Antibody variants against a Devosia HemN C-terminal domain-containing protein

Target sequence: MGRDAVLEGAQPLDIEQLQLLAQGRSATASPQQLARIEAKGWLETVGGIHLITLTGRTLLERRPFNLG

Starting antibody Fv, with each chain numbered sequentially: VH: QVQLVQSGAEVKKPGSSVKVSCKVSGGSFILSTFNWVRQAPGQGLEWMGRINADVGTANYAQKFQGRVTITADESTSTAYMELSSLRSEDTAVYYCARTYGGGSFDIWGQGTMVTVSS VL: DIQMTQSPSSLSASVGDRVTITCQASQDVDDLLNWYQHKPGKAPNLLISDASTLQTGVPSRFSGSGSGTHFTFTISSLQPEDIATYYCQHYLRVSDLTFGQGTKLEIK

Predicted structure:
């Protein structure tokens, strides 16, 4: 099985924030850290509200357990 | 195998608009972000903007803000880039490229030559 | 916007040589920097993502390193098929993505 591009560069903080968003809760990380997650395509910002994307949900489903 | 297939070459007059299409085959459209990159003759690569196919959010390079519109149509698995108020400097090859989680452009379309001339 | 400056703009080297290309960002871009190979008549080809991650199917002679504002791309032993223009590209924010000006690599 080849490298999964959806997981590329994921860190524990990314998983934590995406889990909050997947539960309908607000993100708690800094704007700079959220912009990084957004740049990876795992969240999008609409009207100041952060929304987990389908690739963000896929990351949560497929993530290595060492990321949380 | 995932492919991005773009619409054919176009010749346009100054002041008109062009709309280039980018169809995904063999892969997921909704899990992709589509980017548009152009290369004018003798020049480097220039990013124009992107759209997230899932949420529908688009962002544009400052240089193109107000002239470019990027859209996505899930029902046809096709992304579009429309550039208005064309000038001779817009003559270029236009590429679509995707990201699929992460931030790198792993799959590119074949390019669409757009020529703007009187 | 963040400026990306590549050095050198062009380079001529012999088969077997070690080739080094650098990319300088005007602001800290963390490791959010990619390297592409572009041959005339073809679409660009992703070689390295996030400063140092070699893409599947890309020969191991290609490598990248760096973070922040200074990045290095290396071909450990130049091959004839490596003739191309090479671009770095940052993606720090969804609205701020810039390619370097490119480095044209030729064989002596």
């Amino acid at each position: 099985m080849g490298r999964d591009a959806v997981l590329e560069g994921a860190q524990p903080l990314d998983i934590e924030q995406l889990q909050l968003l997947a539960q309908g809760r607000s993100a708690t990380a800094s704007p700079q850290q959220l912009a990084r997650i957004e740049a990876k395509g795992w969240l999008e910002t609409v009207g100041g509200i952060h929304l987990i994307t389908l690739t963000g949900r896929t990351l949560l489903e497929r993530r290595p357990f060492n990321l949380g | 195998q995932v492919q991005l297939v773009q619409s054919g070459a176009e010749v346009k007059k100054p002041g008109s608009s062009v709309k280039v299409s980018c169809k995904v085959s063999g892969g997921s459209f909704i899990l992709s972000t589509f980017n548009w990159v152009r290369q004018a003759p003798g020049q480097g690569l220039e990013w124009m903007g992107r759209i997230n196919a899932d949420v529908g959010t688009a962002n544009y390079a400052q240089k193109f803000q107000g002239r470019v519109t990027i859209t996505a149509d899930e029902s046809t698995s096709t992304a579009y880039m429309e550039l208005s108020s064309l000038r001779s400097e817009d003559t270029a090859v236009y590429y679509c490229a995707r990201t699929y989680g992460g931030g790198s452009f792993d799959i590119w379309g074949q390019g669409t030559m757009v020529t703007v001339s009187s | 916007d963040i400026q990306m400056t590549q050095s050198p703009s062009s380079l001529s080297a012999s088969v077997g040589d070690r080739v080094t290309i650098t990319c300088q960002a005007s602001q800290d871009v963390d490791d959010l920097l990619n390297w592409y190979q572009h041959k005339p008549g073809k679409a660009p080809n992703l070689l390295i993502s996030d400063a140092s991650t070699l893409q599947t199917g890309v020969p191991s002679r290609f490598s990248g390193s760096g973070s922040g504002t200074h990045f290095t791309f290396t071909i450990s032993s130049l091959q004839p098929e490596d003739i191309a223009t090479y671009y770095c590209q940052h993606y720090l924010r969804v609205s701020d993505l810039t390619f370097g000006q490119g480095t044209k690599l030729e064989i002596k």

All structures and binding outcomes here are predictions from modelled interfaces, not measurements.

1. Heavy-chain G102K in CDR-H3 replaces a glycine that makes a backbone hydrogen bond with target K40, and light-chain S95P changes a CDR-L3 residue with no stable contact. The variant is predicted to bind much more weakly. K102 forms a salt bridge with target E8, but the K40 bond disappears, as does heavy-chain N52's bond to target E44. Either mutation may have shifted the loops.

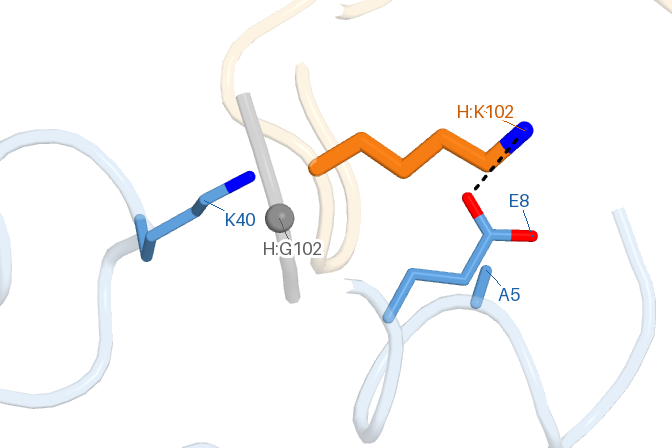
Heavy-chain G102K near target A5, E8 and K40, with the old side chain gray, the new one orange and target residues blue. Here and below, any dashes link polar atoms that lie close in one sampled model; the text goes by what most predictions agree on, which may be fewer bonds.

2. Heavy-chain L31R alters a CDR-H1 leucine lying against target L54 and T55. Light-chain D50T removes CDR-L2's salt bridge to target K40, and light-chain L92I changes a residue grazing target A35 and A39. This comes out far behind in the prediction. R31 hydrogen-bonds to target T58 but approaches target R62, while T50 bonds to target E8. Charge repulsion and the lost salt bridge are both plausible costs.

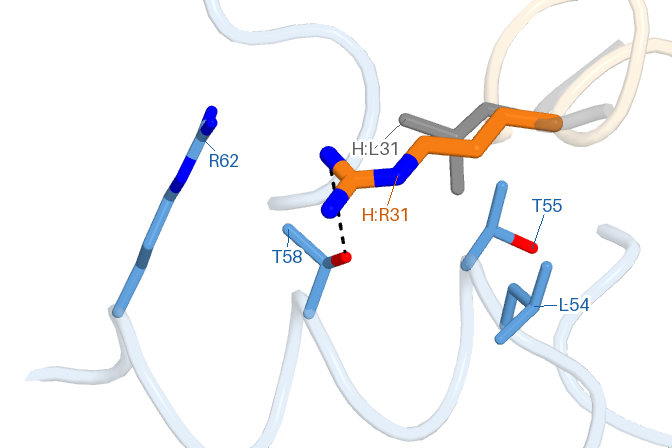
Heavy-chain L31R with target L54, T55, T58 and R62.

3. Heavy-chain G103Y enlarges a glycine that skims target A39 and K40, while light-chain Y91S removes a ring that rests on both and hydrogen-bonds to K40. Predicted binding is much weaker. No reliable pose emerges, so crowding at 103 and a gap at 91 remain guesses.

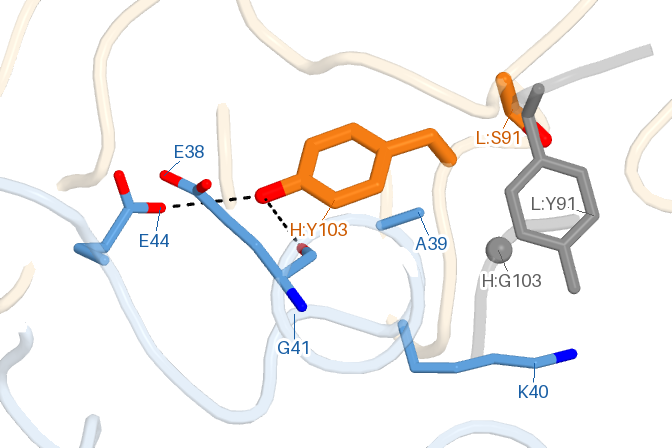
Heavy-chain G103Y and light-chain Y91S with target A39, K40 and G41.

4. Heavy-chain G102P and light-chain Y91M change the residues that hydrogen-bond to target K40. The pair falls far behind the parent in the prediction. P102 meets target A5 and E8 instead, and M91 only brushes target A39. Proline lacks a backbone NH and methionine a hydroxyl, so a loosened hold on K40 is the likely cause.

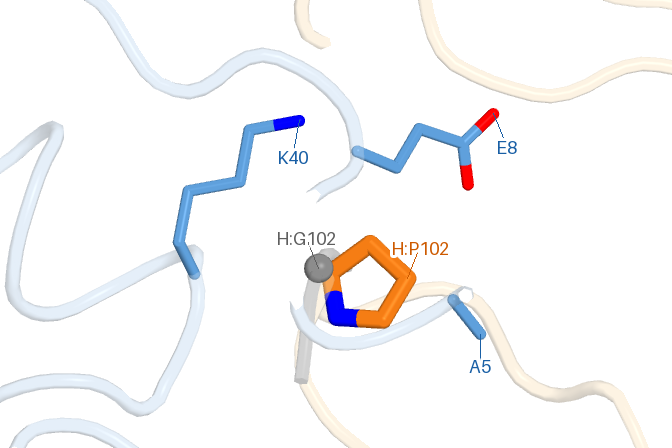
Heavy-chain G102P with target A5, E8 and K40.

5. Heavy-chain N52F and T57S alter CDR-H2 residues that hydrogen-bond to E44, on a target strand. The variant is predicted to bind far more weakly, and its placement is uncertain. Serine keeps a hydroxyl, whereas phenylalanine offers the carboxylate only bulk, making N52F the likelier culprit.

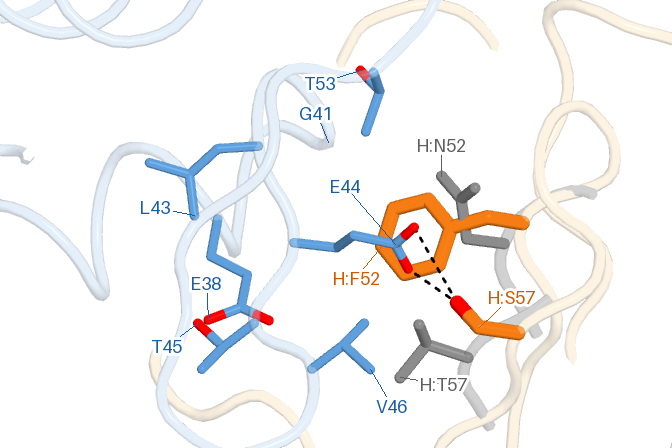
Heavy-chain N52F and T57S with target E44, T45 and V46.

6. Heavy-chain T57D and G102N change partners of target E44 and K40, respectively, and light-chain L32F enlarges a CDR-L1 leucine touching target R36. The prediction puts this far behind. Without a dependable pose the cause is unclear, though aspartate would be expected to repel E44.

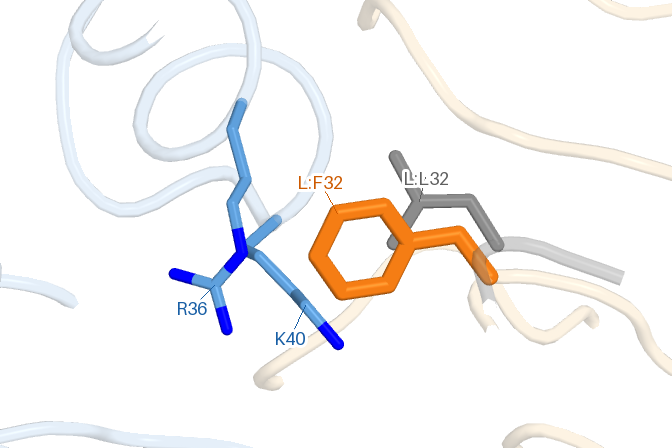
Light-chain L32F, laid onto the parent's pose, with target R36 and K40.

7. Heavy-chain I30R replaces a CDR-H1 isoleucine against target L54, and light-chain S49Y a framework serine hydrogen-bonded to target E8. This variant is predicted to bind more tightly and becomes the parent. R30 still lies against L54, Y49 rests on E8, and light-chain D50 no longer sits close to E8's like charge. Broader packing and less repulsion may both help, though the mutations cannot be separated.

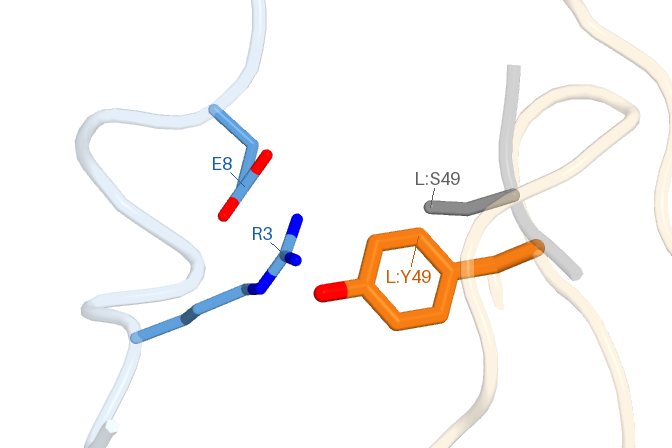
Light-chain S49Y with target R3 and E8.

8. Heavy-chain D54E lengthens a residue that touches target L54 and bonds to its backbone, and heavy-chain V55Y replaces a valine against target E44. Light-chain T53N changes a residue with no lasting contact. The variant comes out ahead in the prediction, and all three mutations carry forward. Y55 spreads over target E44, V46, L51 and T53 and hydrogen-bonds to the I52 backbone. E54 adds target T53, and N53 reaches target E8. The ring's coverage of a partly hydrophobic strand surface is the most plausible gain.

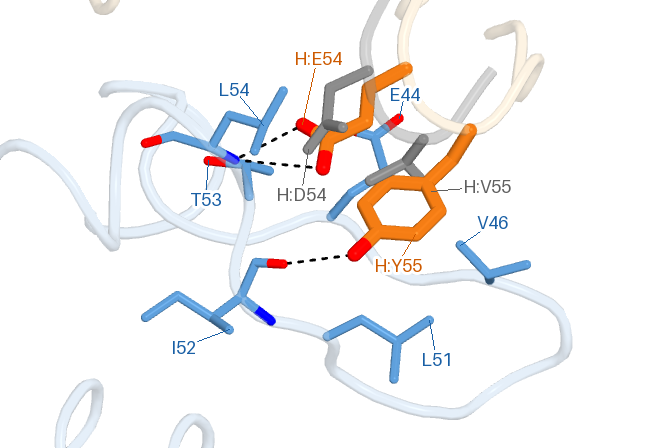
Heavy-chain V55Y and D54E with target E44, V46 and L51 through L54.

9. Heavy-chain N52V removes an amide bonded to target E44, and heavy-chain G101W enlarges a glycine lightly touching target V6, K40 and T55. Much weaker binding is predicted. W101 contacts target V6, L7 and T55, while V52 touches E44 without a hydrogen bond. The new packing presumably cannot pay for a less satisfied carboxylate or a strained CDR-H3.

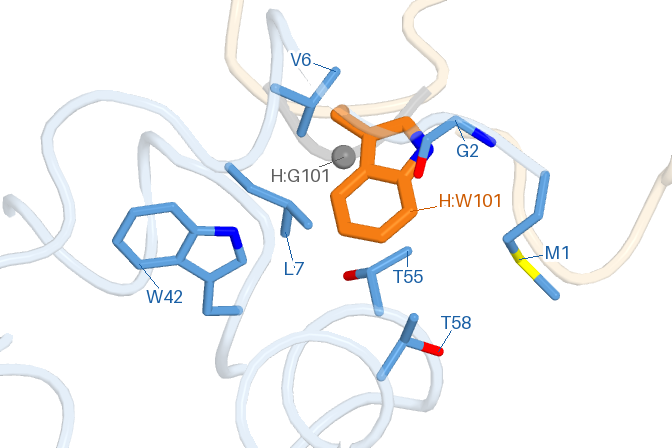
Heavy-chain G101W with target V6, L7 and T55.

10. Heavy-chain T57S trims a threonine that bonds to target E44 and now touches V46, and light-chain L92I alters the marginal contact with target A35 and A39. The prediction is essentially unchanged, so the parent stays. S57 loses V46 but keeps the E44 bond, suggesting the hydroxyl matters more than the methyl. This also points away from these mutations as the causes in variants 2 and 5.

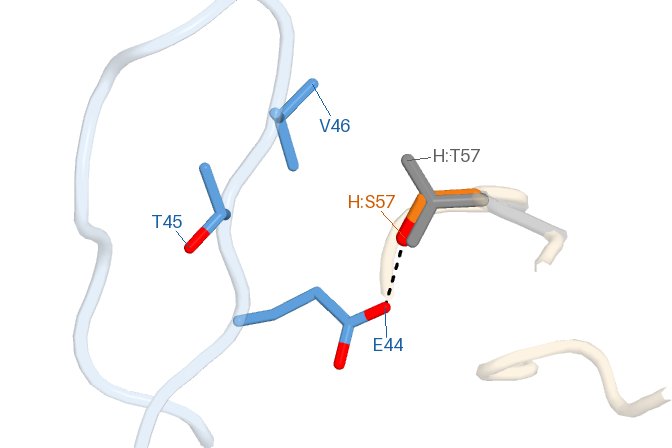
Heavy-chain T57S with target E44, T45 and V46.

11. Heavy-chain T57Y replaces that E44 partner, while heavy-chain G101K and light-chain L92W enlarge residues only grazing the target, near V6 and A39 respectively. The variant is predicted to bind much more weakly. Y57 lies on target T45 and V46 without bonding to E44, K101 meets target A5, and W92 remains peripheral. Heavy-chain G102 and light-chain Y91 lose their bonds to K40, so disruption at both sites may contribute.

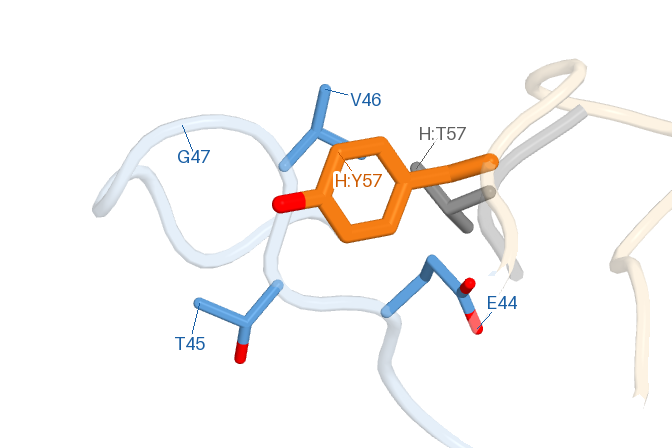
Heavy-chain T57Y with target E44, T45 and V46.

12. Heavy-chain R50S removes CDR-H2's salt bridge to target E44, and light-chain T56I changes a residue just reaching target R3. This lands far behind in the prediction. Neither new side chain holds a contact. Since T56 contributed little, losing the arginine beside E44 is the likelier explanation.

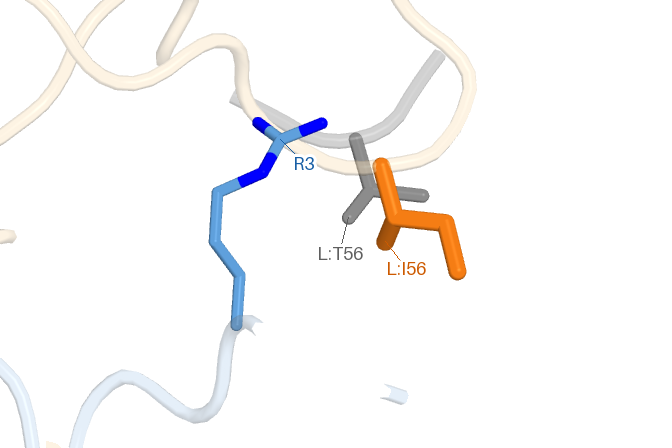
Light-chain T56I with target R3.

13. Heavy-chain L31H changes a leucine against target L54. Light-chain D30W and R93V replace residues on the fringe of target R36 and of A35 and A39, respectively. Predicted binding holds level. H31 touches L54 and T55, W30 lies against R36, and V93 has no stable partner. These edges seem tolerant, but the added contact brings no net benefit.

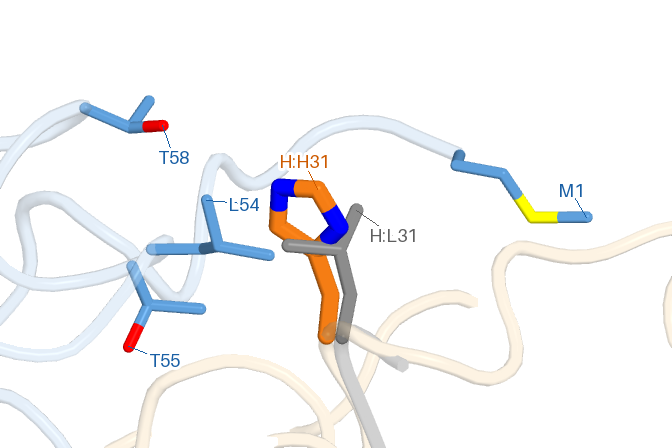
Heavy-chain L31H with target L54, T55 and T58.

14. Heavy-chain N52S, G102E and D106R change, in turn, a hydrogen-bond partner of target E44, the backbone partner of K40, and a salt-bridge partner of R3. The variant comes out about even in the prediction. S52 keeps the E44 bond, E102 lies against target V6 and K40, and R106 loses the bridge. Glutamate may suit the nearby lysine, so glycine is not obligatory at 102. Heavy-chain R50's salt bridge also vanishes, and the contacts do not explain why that is tolerated.

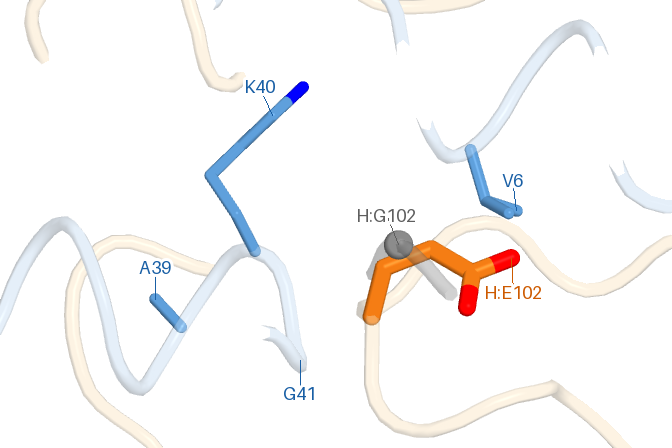
Heavy-chain G102E with target V6, A39 and K40.

15. Heavy-chain E54D shortens the residue touching target T53 and L54, and heavy-chain Y100W replaces a tyrosine with no stable contact in this parent. No real change in binding is predicted. W100 meets target R3 and V6 and bonds through its backbone to T55, while CDR-H3 picks up target M1. D54 retains only its L54 packing, and heavy-chain N52 loses its E44 bond, so gains and losses may cancel.

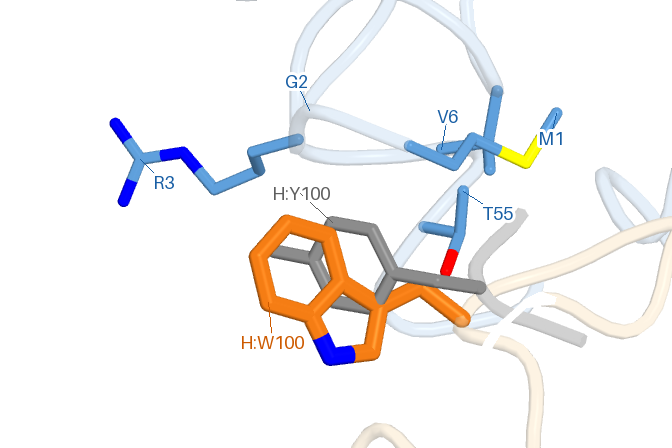
Heavy-chain Y100W with target M1, R3, V6 and T55.

16. Heavy-chain Y100W, again replacing the disengaged tyrosine, is paired with light-chain D31F, at a residue skimming target R36. The prediction again matches the parent. W100 makes the same contacts, and F31 only brushes target K40. With two different partners giving the same result, tryptophan probably adds little.

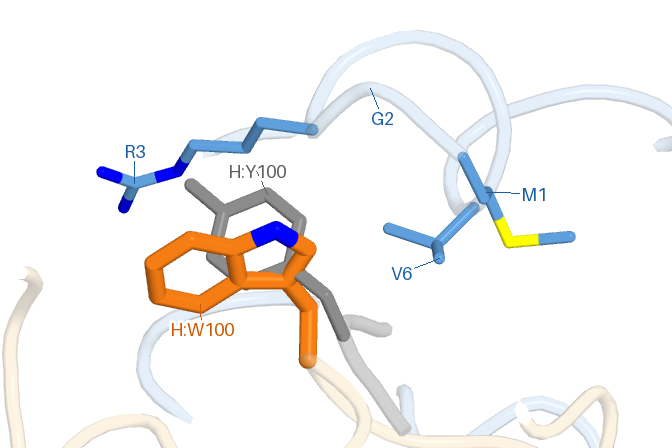
Heavy-chain Y100W with target M1, G2, R3 and V6.

17. Heavy-chain L31M changes the leucine against target L54, and heavy-chain R98H replaces an arginine at the base of CDR-H3 that has no steady partner. The variant is predicted to bind more tightly and becomes the parent. M31 keeps L54, H98 makes a backbone hydrogen bond with target M1, and heavy-chain Y100 engages target R3, V6 and T55. The loop may settle better against the target's N-terminus, although similar contacts brought W100 no gain and neither mutation is tested alone.

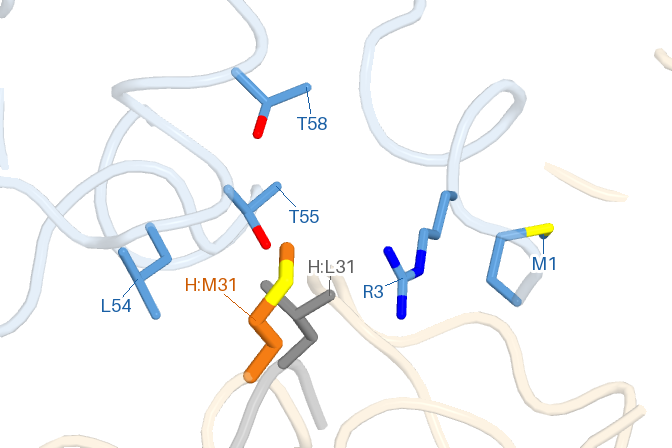
Heavy-chain L31M with target M1, L54 and T55.

18. Heavy-chain S28N changes a serine grazing target R3, and light-chain Y49R replaces a tyrosine that now touches target M1 and E8 and hydrogen-bonds to E8. Predicted binding stays about the same. N28 has no lasting contact, while R49 touches target A5 and forms a salt bridge with E8, apparently an even trade for the ring.

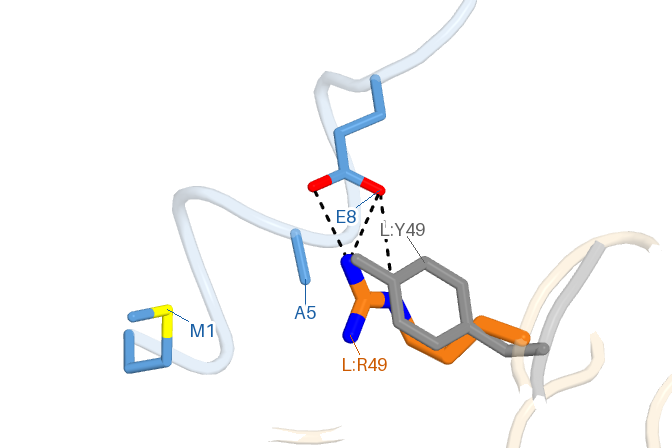
Light-chain Y49R with target M1, A5 and E8.

The best design is variant 17, with heavy-chain I30R, L31M, D54E, V55Y and R98H and light-chain S49Y and T53N. It has a confidently modelled interface and is predicted to bind much more tightly than the start.

Final sequence: VH: QVQLVQSGAEVKKPGSSVKVSCKVSGGSFRMSTFNWVRQAPGQGLEWMGRINAEYGTANYAQKFQGRVTITADESTSTAYMELSSLRSEDTAVYYCAHTYGGGSFDIWGQGTMVTVSS VL: DIQMTQSPSSLSASVGDRVTITCQASQDVDDLLNWYQHKPGKAPNLLIYDASNLQTGVPSRFSGSGSGTHFTFTISSLQPEDIATYYCQHYLRVSDLTFGQGTKLEIK

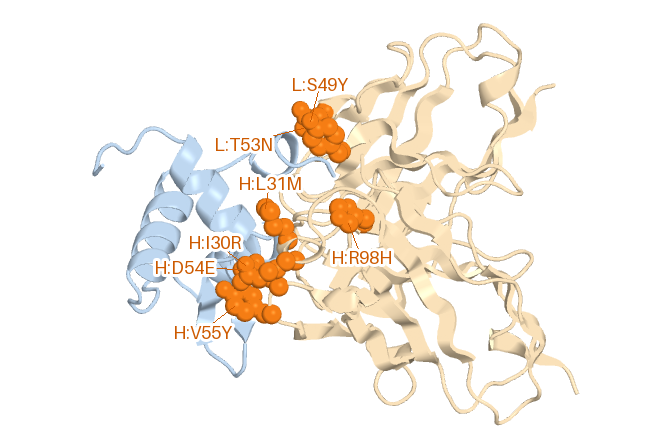
The final complex, with the target pale blue, the binder pale orange and side chains differing from the start as orange spheres.

The predictions favor polar partners around target E44: arginine at heavy-chain 50, asparagine or serine at 52, and threonine or serine at 57. Beside them, they favor tyrosine at heavy-chain 55 across the target's strands, with an acidic residue at 54 and an uncharged one at 31 against target L54. Around target K40, they favor light-chain D50 and Y91 and a glycine-rich CDR-H3 tip, though glutamate at heavy-chain 102 is tolerated in one combination. Target E8 accepts tyrosine or arginine at light-chain 49. Heavy-chain H98 and Y100 engage the target's N-terminus, which could differ if this sequence is part of a longer protein.

The changes to avoid, all seen only alongside other mutations, are hydrophobic residues at heavy-chain 52, aspartate or tyrosine at 57, bulk at 101 or 103, lysine, proline or asparagine at 102, and arginine at 31, near target R62. In these predictions, extra contacts seldom make up for weakening the hold on target E44 or K40.